# Side-chain preferences of a minibinder against a Pseudomonas PPC domain

A histidine on a strand of the target, close to a second histidine, marked the binding site on this PPC domain-containing protein from Pseudomonas. The starting design, a 67-residue minibinder, laid one strand across these histidines and paired another with the target's backbone.

Target sequence: MNAHFAERSGVRTFIHGGPSLTPRLLDLEVPGGEEIRIVLPLGSNVGASLLKVLEGRRFASAVGRIVCGNAAYLSYHRMISTNKPERPYDYGQPVILDGHVTFISGAITVGRDAQGAPLLHGHAGFLDSDGEQHGGHLVLDTLIVGNEPMTISLCLFNHVAYQVQPDAETHFNLLHPVFQEVS

Starting binder sequence: MIEKKTIDIDGIKVTIYKGKDFYFAEVHNHENASAHVESLEDGNKVTLTLDVYDKETKRLKHYVGQI

Predicted starting complex, target first:
């Protein structure tokens, strides 16, 4: 049985089918977040460009967003139901938008893989060139800056890492902050 | 066409956008923030993962919950 922290957090009691991750609301002291603002020119590949900017910096993780700009090309995934009780949800086939894309919002989280290489995680909502609505897991290494430069704001952390982990309560793979001891 | 709802999580305002077969979120009044929404096409399971850093207080808040 897991305790919920709803009273302190102001959130409602969660309903779950398996063990909760506890706590569902973390409030951590994290000194020294470094803020950077990256401006990417037209035609840039956003994922590759971000990795290049980040490769010269010391950090464990980052959070941030797309501030402005549009796209000429991207792909994204939606989560779909499966017929498998043991894996009820998975990513669907990527949707490709080849043309002008206007962002409503874009979120970026940067973690690291087991080899220590940066991993970029995007989630966004946007309109295609016909005005049709889209959203989901943005594949940043397919995102091409369109006819306005793209500005991305990131806050870098030295002792918090973000790792993708299965969440038993929701059955989604979610990003979770993990303290890293700095020696 | 896109429905939206603004919720408050521990003092953080988040607008959840619901499209035909997708969700996404926007965090208000925080420069150092990221929000991810995991959803199914039919919208039956919508989970928000929210990360917000406040440079003045040096606090990182991380929330996961169904909405």

Every structure and effect on binding described here was computed by a predictive model, and none was measured. Each design was built on the best one so far, the incumbent, and compared with it. Mutations always refer to the binder, while three-letter names denote target residues unless assigned to the binder.

## The central strands and neighbouring loops

The first design changed tyrosine 23 to valine and valine 37 to asparagine. The tyrosine had grazed His123 and Gly136, and the valine's backbone had hydrogen-bonded to His123. Should both mutations be made, the prediction ran, recognition of the target would continue unaltered, so neither was kept. Both replacements made only glancing contacts, suggesting that the lost hydrogen bond was dispensable or offset elsewhere.

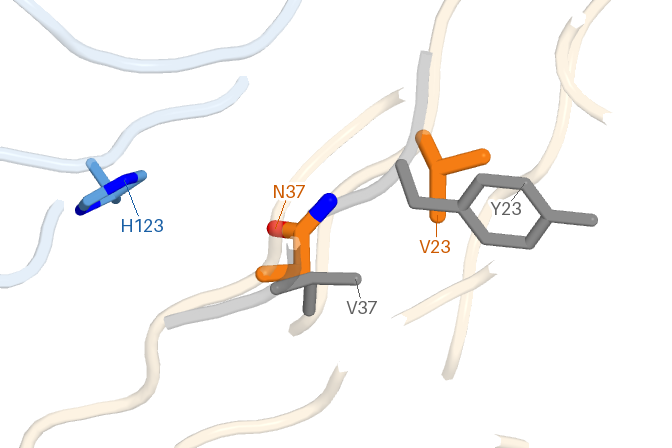
Tyrosine 23 to valine and valine 37 to asparagine near His123, with old side chains gray, new ones orange and target residues blue. These views use one predicted model apiece and draw its polar contacts as dashes; the text follows the consensus of the predictions, so the two can differ.

The next design combined phenylalanine 22 to histidine, aspartate 42 to lysine and threonine 47 to isoleucine. The phenylalanine had rested against Gln133, His134 and Gly135, the threonine against Thr170 and Phe172, and the aspartate had no steady partner. The model said these mutations strengthened the interface, and the design became the incumbent. The histidine preserved the ring's packing and added a hydrogen bond to Gln133, the isoleucine met Leu21, and the lysine remained free. No single mutation could be credited.

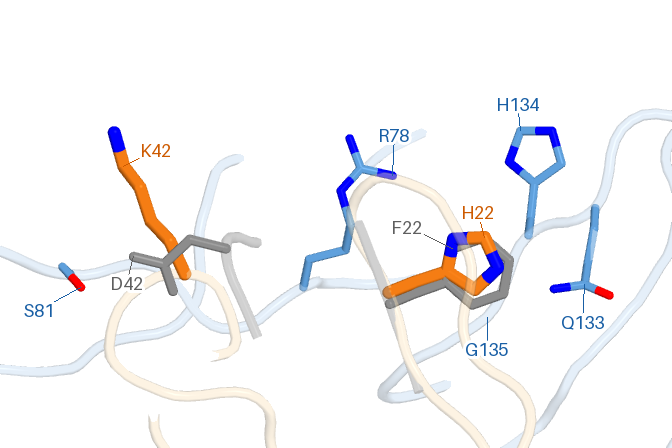
Phenylalanine 22 to histidine and aspartate 42 to lysine, with Arg78, Ser81 and Gln133 to Gly135.

Glutamate 26 to lysine and lysine 55 to arginine altered a strand residue lying against Ser105 and a loop residue salt-bridged to Glu35. With them, the modelled binder appeared to bind just as tightly, and the incumbent stayed. Both contacts survived, plausibly because neutral serine tolerates either charge and arginine, like lysine, pairs with a carboxylate.

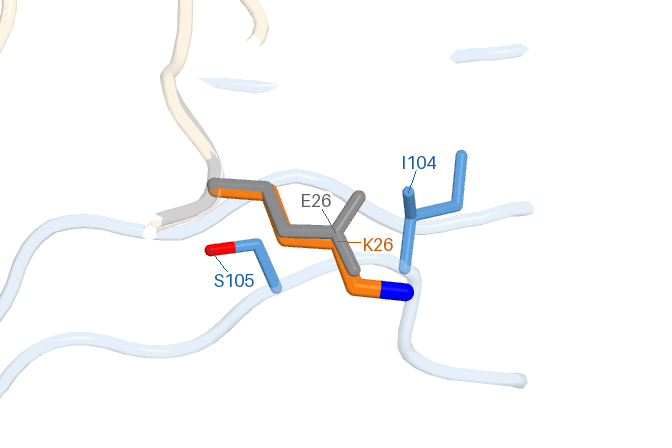
Glutamate 26 to lysine beside Ile104 and Ser105.

Histidine 22 to phenylalanine came with histidine 28 to aspartate and valine 46 to isoleucine. Only the first position had steady contacts, along Gln133 to Gly135. The prediction annotated the set as affinity-neutral, and it was not adopted. The restored phenylalanine packed on the same stretch without bonding to Gln133, which argued against that hydrogen bond alone explaining the earlier gain.

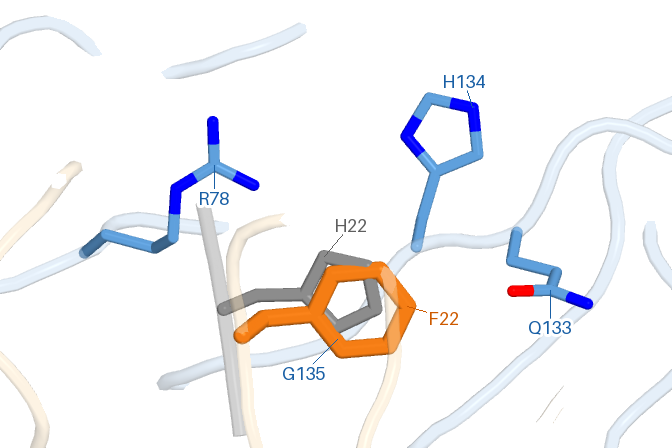
Histidine 22 to phenylalanine, with Arg78, Gln133, His134 and Gly135.

Glycine 19 to asparagine was paired with valine 64 to serine. The glycine had brushed Gln133, while the valine had packed against Arg24 and bonded to its backbone. Computed binding came out about equal to that of the incumbent, which was retained. The asparagine hydrogen-bonded to Glu132 and the Gln133 backbone, and the serine kept the backbone pairing while touching Leu174. The binder's His22 lost hold of Gln133, so contacts may simply have been traded.

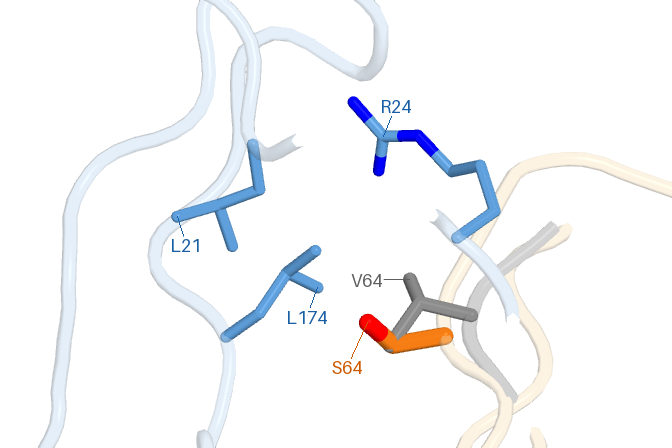
Valine 64 to serine among Leu21, Arg24 and Leu174.

## The surface around Met79 and Tyr89

Another design introduced leucine 40 to tyrosine, lysine 58 to histidine and lysine 61 to tyrosine. The leucine had nestled against Met79 and Tyr89, the first lysine had paired with the Val30 backbone, and the second had lain against Asp27. Predicted binding went down, and the design was discarded. The binder's Tyr40 met Pro88 and Phe172 instead, its His58 kept the backbone bond, and its Tyr61 touched Leu25 and Asp27. A ring too bulky for the leucine's niche, or the loss of positive charge beside Asp27, could have been responsible.

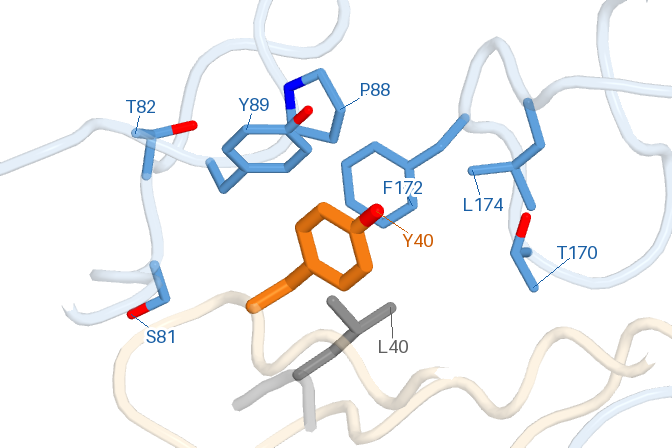
Leucine 40 to tyrosine, with Pro88, Tyr89 and Phe172 among the surrounding residues.

Lysine 42 to arginine was tested alone, at a loop position without a lasting target contact. Should it be made, the model indicated, recognition would be unchanged, and the lysine stayed. Arginine found no steady partner either, consistent with one exposed positive side chain replacing another.

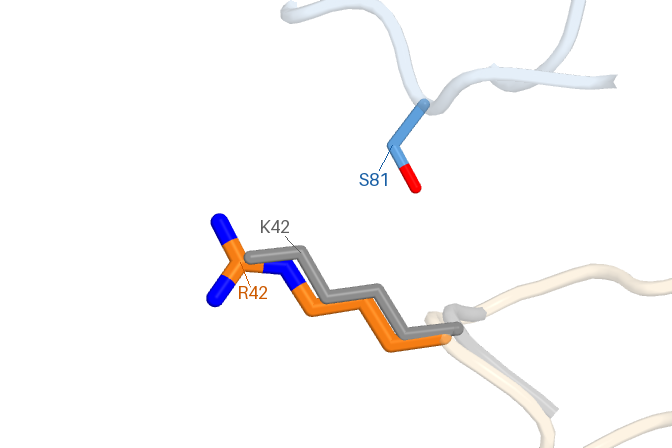
Lysine 42 to arginine near Ser81.

Glycine 19 to leucine, glutamate 41 to tryptophan and glutamine 66 to phenylalanine followed. The glutamate had hydrogen-bonded to Tyr89, whereas the glycine and glutamine had only skimmed Gln133 and Leu21, respectively. According to the model, the trio weakened the interface, and it was dropped. The leucine reached Gln133 and His134, the tryptophan lay on Arg78 and bonded to Met79 through the backbone, and the phenylalanine met His16, Glu169 and Thr170. The binder's Asp21, however, lost its salt bridge to Arg78, which may have outweighed the added packing.

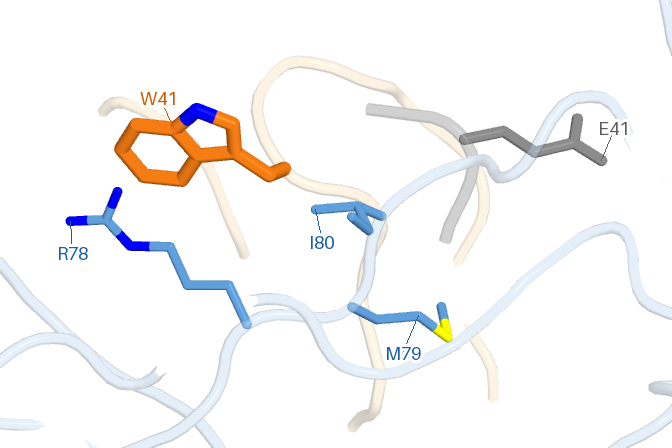
Glutamate 41 to tryptophan beside Arg78, Met79 and Ile80, with the old binder superimposed on the new pose.

Serine 34 to lysine, glutamate 41 to aspartate and lysine 45 to arginine were made together. The serine had hydrogen-bonded to Thr109 and the glutamate to Tyr89, while the lysine had no stable contact. Predicted binding came out weaker than for the incumbent, which stood. The new lysine touched Ala107, the aspartate still touched Tyr89, and the arginine bonded to the backbone of Glu169 and Thr170. Both original hydrogen bonds were gone, but the serine's had also vanished in the first design without penalty, so fitting a long, charged side chain there was perhaps the greater difficulty.

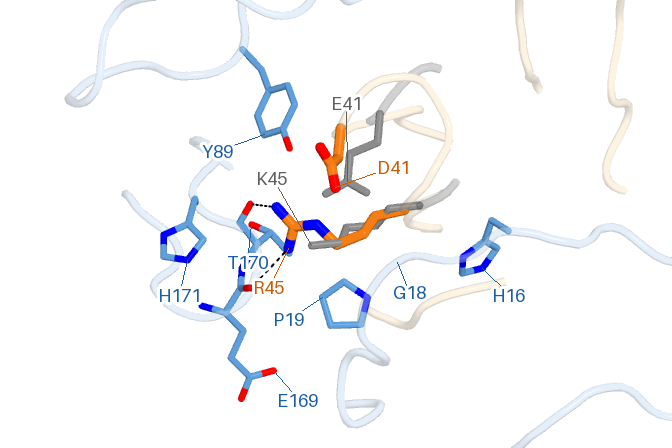
Lysine 45 to arginine and glutamate 41 to aspartate, with Tyr89, Glu169 and Thr170.

## The paired strand and the Gln133 flank

The following design carried aspartate 21 to histidine, lysine 55 to glycine and leucine 60 to asparagine. The aspartate and lysine had formed salt bridges with Arg78 and Glu35, respectively, and the leucine had packed against Val30 and Val160. Modelled binding went down, so none was retained. Both bridges disappeared, while the asparagine kept the backbone pairing with Leu28, touched Val30 and Phe157, and bonded to Tyr162. Lost charge pairs and a polar amide in a hydrophobic patch were both plausible costs.

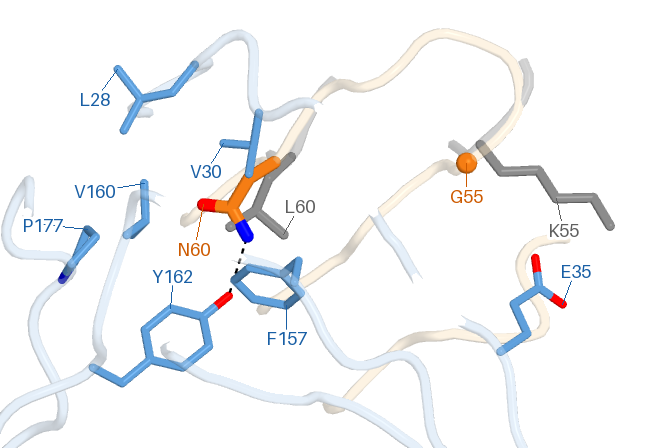
Leucine 60 to asparagine and lysine 55 to glycine, with Val30, Glu35, Phe157, Val160 and Tyr162.

Serine 39 to threonine and lysine 58 to arginine affected one residue in faint contact with Met79 and another paired with the Val30 backbone. With these, the binder appeared in the prediction to bind just as tightly, leaving the incumbent in place. The threonine remained marginal, and the arginine added a contact with Pro31 that apparently counted for little.

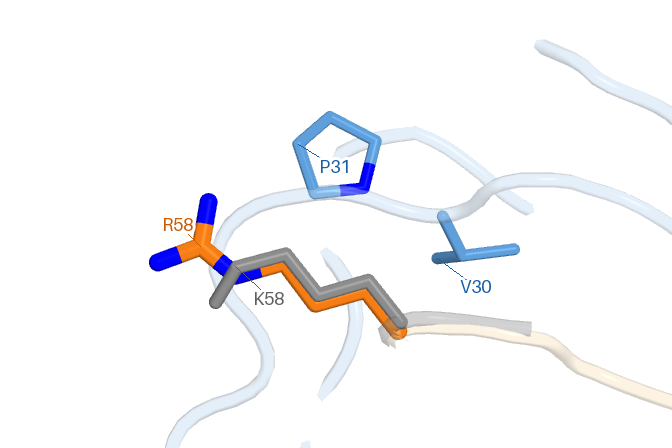
Lysine 58 to arginine beside Val30 and Pro31.

Next came aspartate 21 to alanine, alanine 25 to glutamine and alanine 33 to aspartate. These positions had supplied, in order, the Arg78 salt bridge, a backbone hydrogen bond to Ser105, and slight contact with Gly64 and Arg65. The computed annotation was affinity-reducing, and the design was set aside. The binder shifted on the target, the bridge was lost, the glutamine merely leaned on Ser105, and the new aspartate grazed Cys155. Enlarging two small strand residues may have disturbed the fit, although the missing bridge offered another explanation.

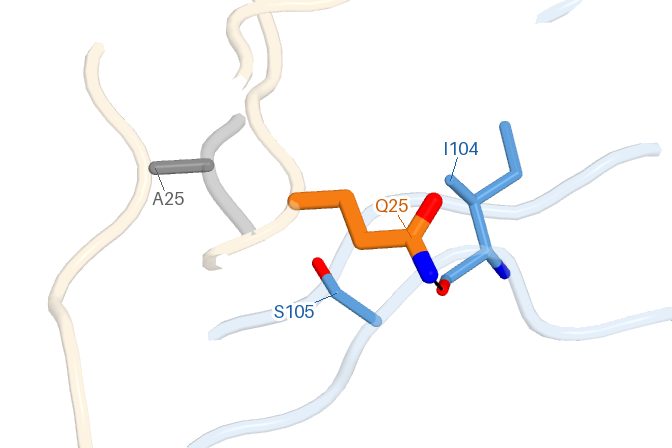
Alanine 25 to glutamine near Ile104 and Ser105.

Isoleucine 2 to leucine changed a single loop residue resting on Gln133. Should this mutation be made, the model predicted, recognition would improve, and the design became the incumbent. Leucine touched the same residue, so its own contacts did not explain the gain. A subtle resettling was possible, since the binder's His36 gained contact with His121, and its Glu41 and Lys45 bonded to the backbones of Met79 and Thr170, respectively.

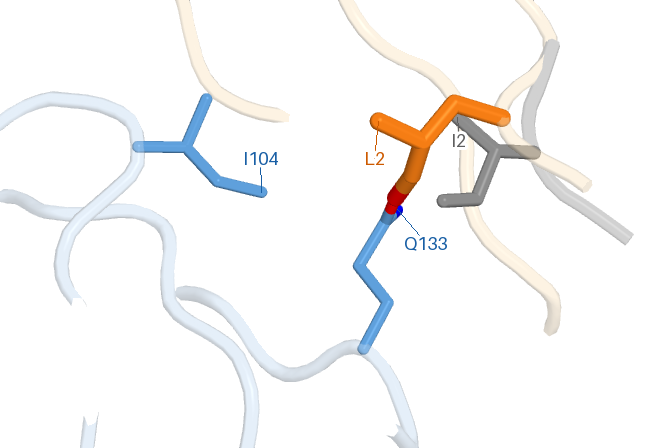
Isoleucine 2 to leucine, with Ile104 and Gln133.

Tyrosine 63 to phenylalanine removed the hydroxyl from a ring that had lain against Pro23. The model said this weakened the interface, and the tyrosine was kept. The phenylalanine settled on Leu25 instead, and the binder's Gln66 lost contact with Leu21. The hydroxyl may have helped to position the ring, though it had shown no hydrogen bond to the target.

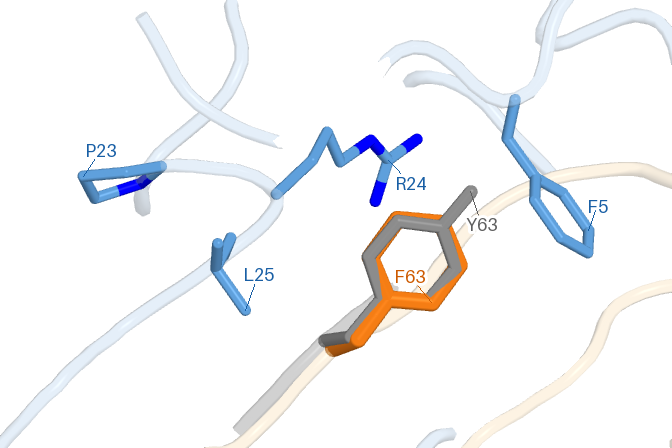
Tyrosine 63 to phenylalanine among Phe5, Pro23, Arg24 and Leu25.

## The face bearing Tyr162 and His123

Aspartate 51 to leucine, leucine 60 to isoleucine and lysine 61 to serine were then combined. The aspartate had hydrogen-bonded to Tyr162, the leucine had covered Val30 and Val160, and the lysine had adjoined Asp27. With these mutations, the modelled binder appeared to bind less tightly, and the incumbent remained. The new leucine met Val63 and Tyr162 without a hydrogen bond, the isoleucine exchanged Val160 for Phe157, and the serine scarcely reached Asp27. Either the lost polar partners or the altered branching could have mattered.

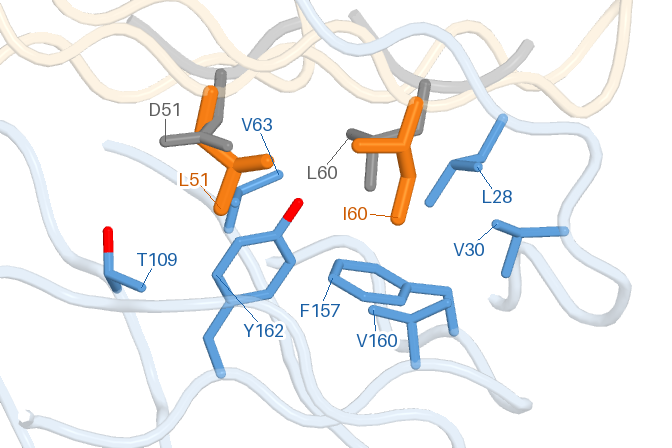
Leucine 60 to isoleucine and aspartate 51 to leucine, with Val30, Val63, Phe157, Val160 and Tyr162.

Glutamate 38 to tyrosine accompanied lysine 58 to asparagine. The glutamate had hydrogen-bonded to His137 and touched Phe172 and Leu174, while the lysine had paired with the Val30 backbone. The prediction marked the pair as affinity-enhancing, and both were carried forward. The tyrosine bonded to His121 and packed against His121, His123, Phe172 and Leu174; the asparagine kept the backbone bond and reached Pro31. Since arginine had also reached Pro31 without evident benefit, the tyrosine, whose ring and hydroxyl suited this partly polar site, was the likelier contributor, though it was never tested alone.

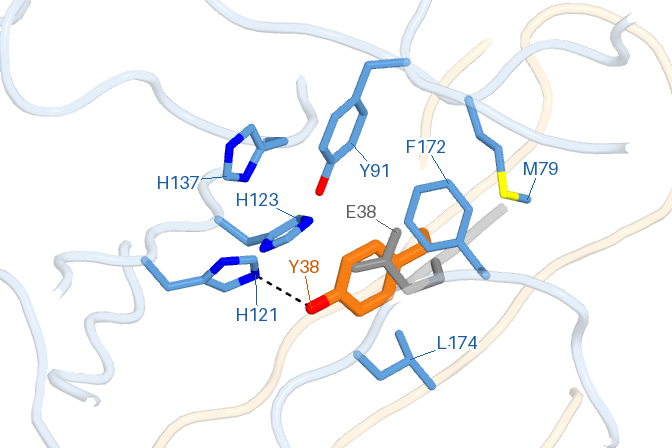
Glutamate 38 to tyrosine among His121, His123, His137, Phe172 and Leu174.

## The interface as a whole

That last design was the best overall, with a confidently modelled interface and far better predicted binding than the start. It carried isoleucine 2 to leucine, phenylalanine 22 to histidine, glutamate 38 to tyrosine, aspartate 42 to lysine, threonine 47 to isoleucine and lysine 58 to asparagine.

Final binder sequence: MLEKKTIDIDGIKVTIYKGKDHYFAEVHNHENASAHVYSLEKGNKVILTLDVYDKETNRLKHYVGQI

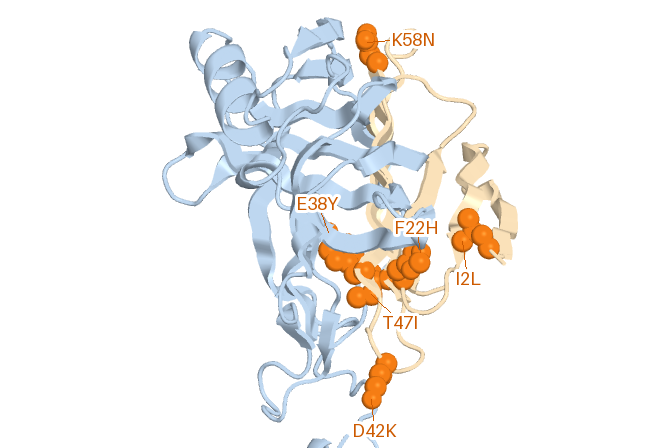
The final complex, with the target pale blue, the binder pale orange and side chains that differ from the start as orange spheres.

The predictions favored a binder whose positions 58 to 64 paired with the target backbone from Val30 to Arg24, presenting leucine at 60 to a hydrophobic patch and tyrosine at 63. They also favored leucine at binder position 2 and, probably, tyrosine at 38 against the histidines. Either ring tested served at 22, and the binder's Phe24, His36 and Tyr53 packed broadly but were never varied. The preferred designs retained polar partners: aspartate at 21 for Arg78, serine at 34 for Thr109, aspartate at 51 for Tyr162, and positive side chains at 55 and 61 beside Glu35 and Asp27. Although the evidence came from combined mutations, the predictions argued against removing those partners, replacing the leucine at 60, or adding bulk at binder positions 25, 33, 34, 40 and 41.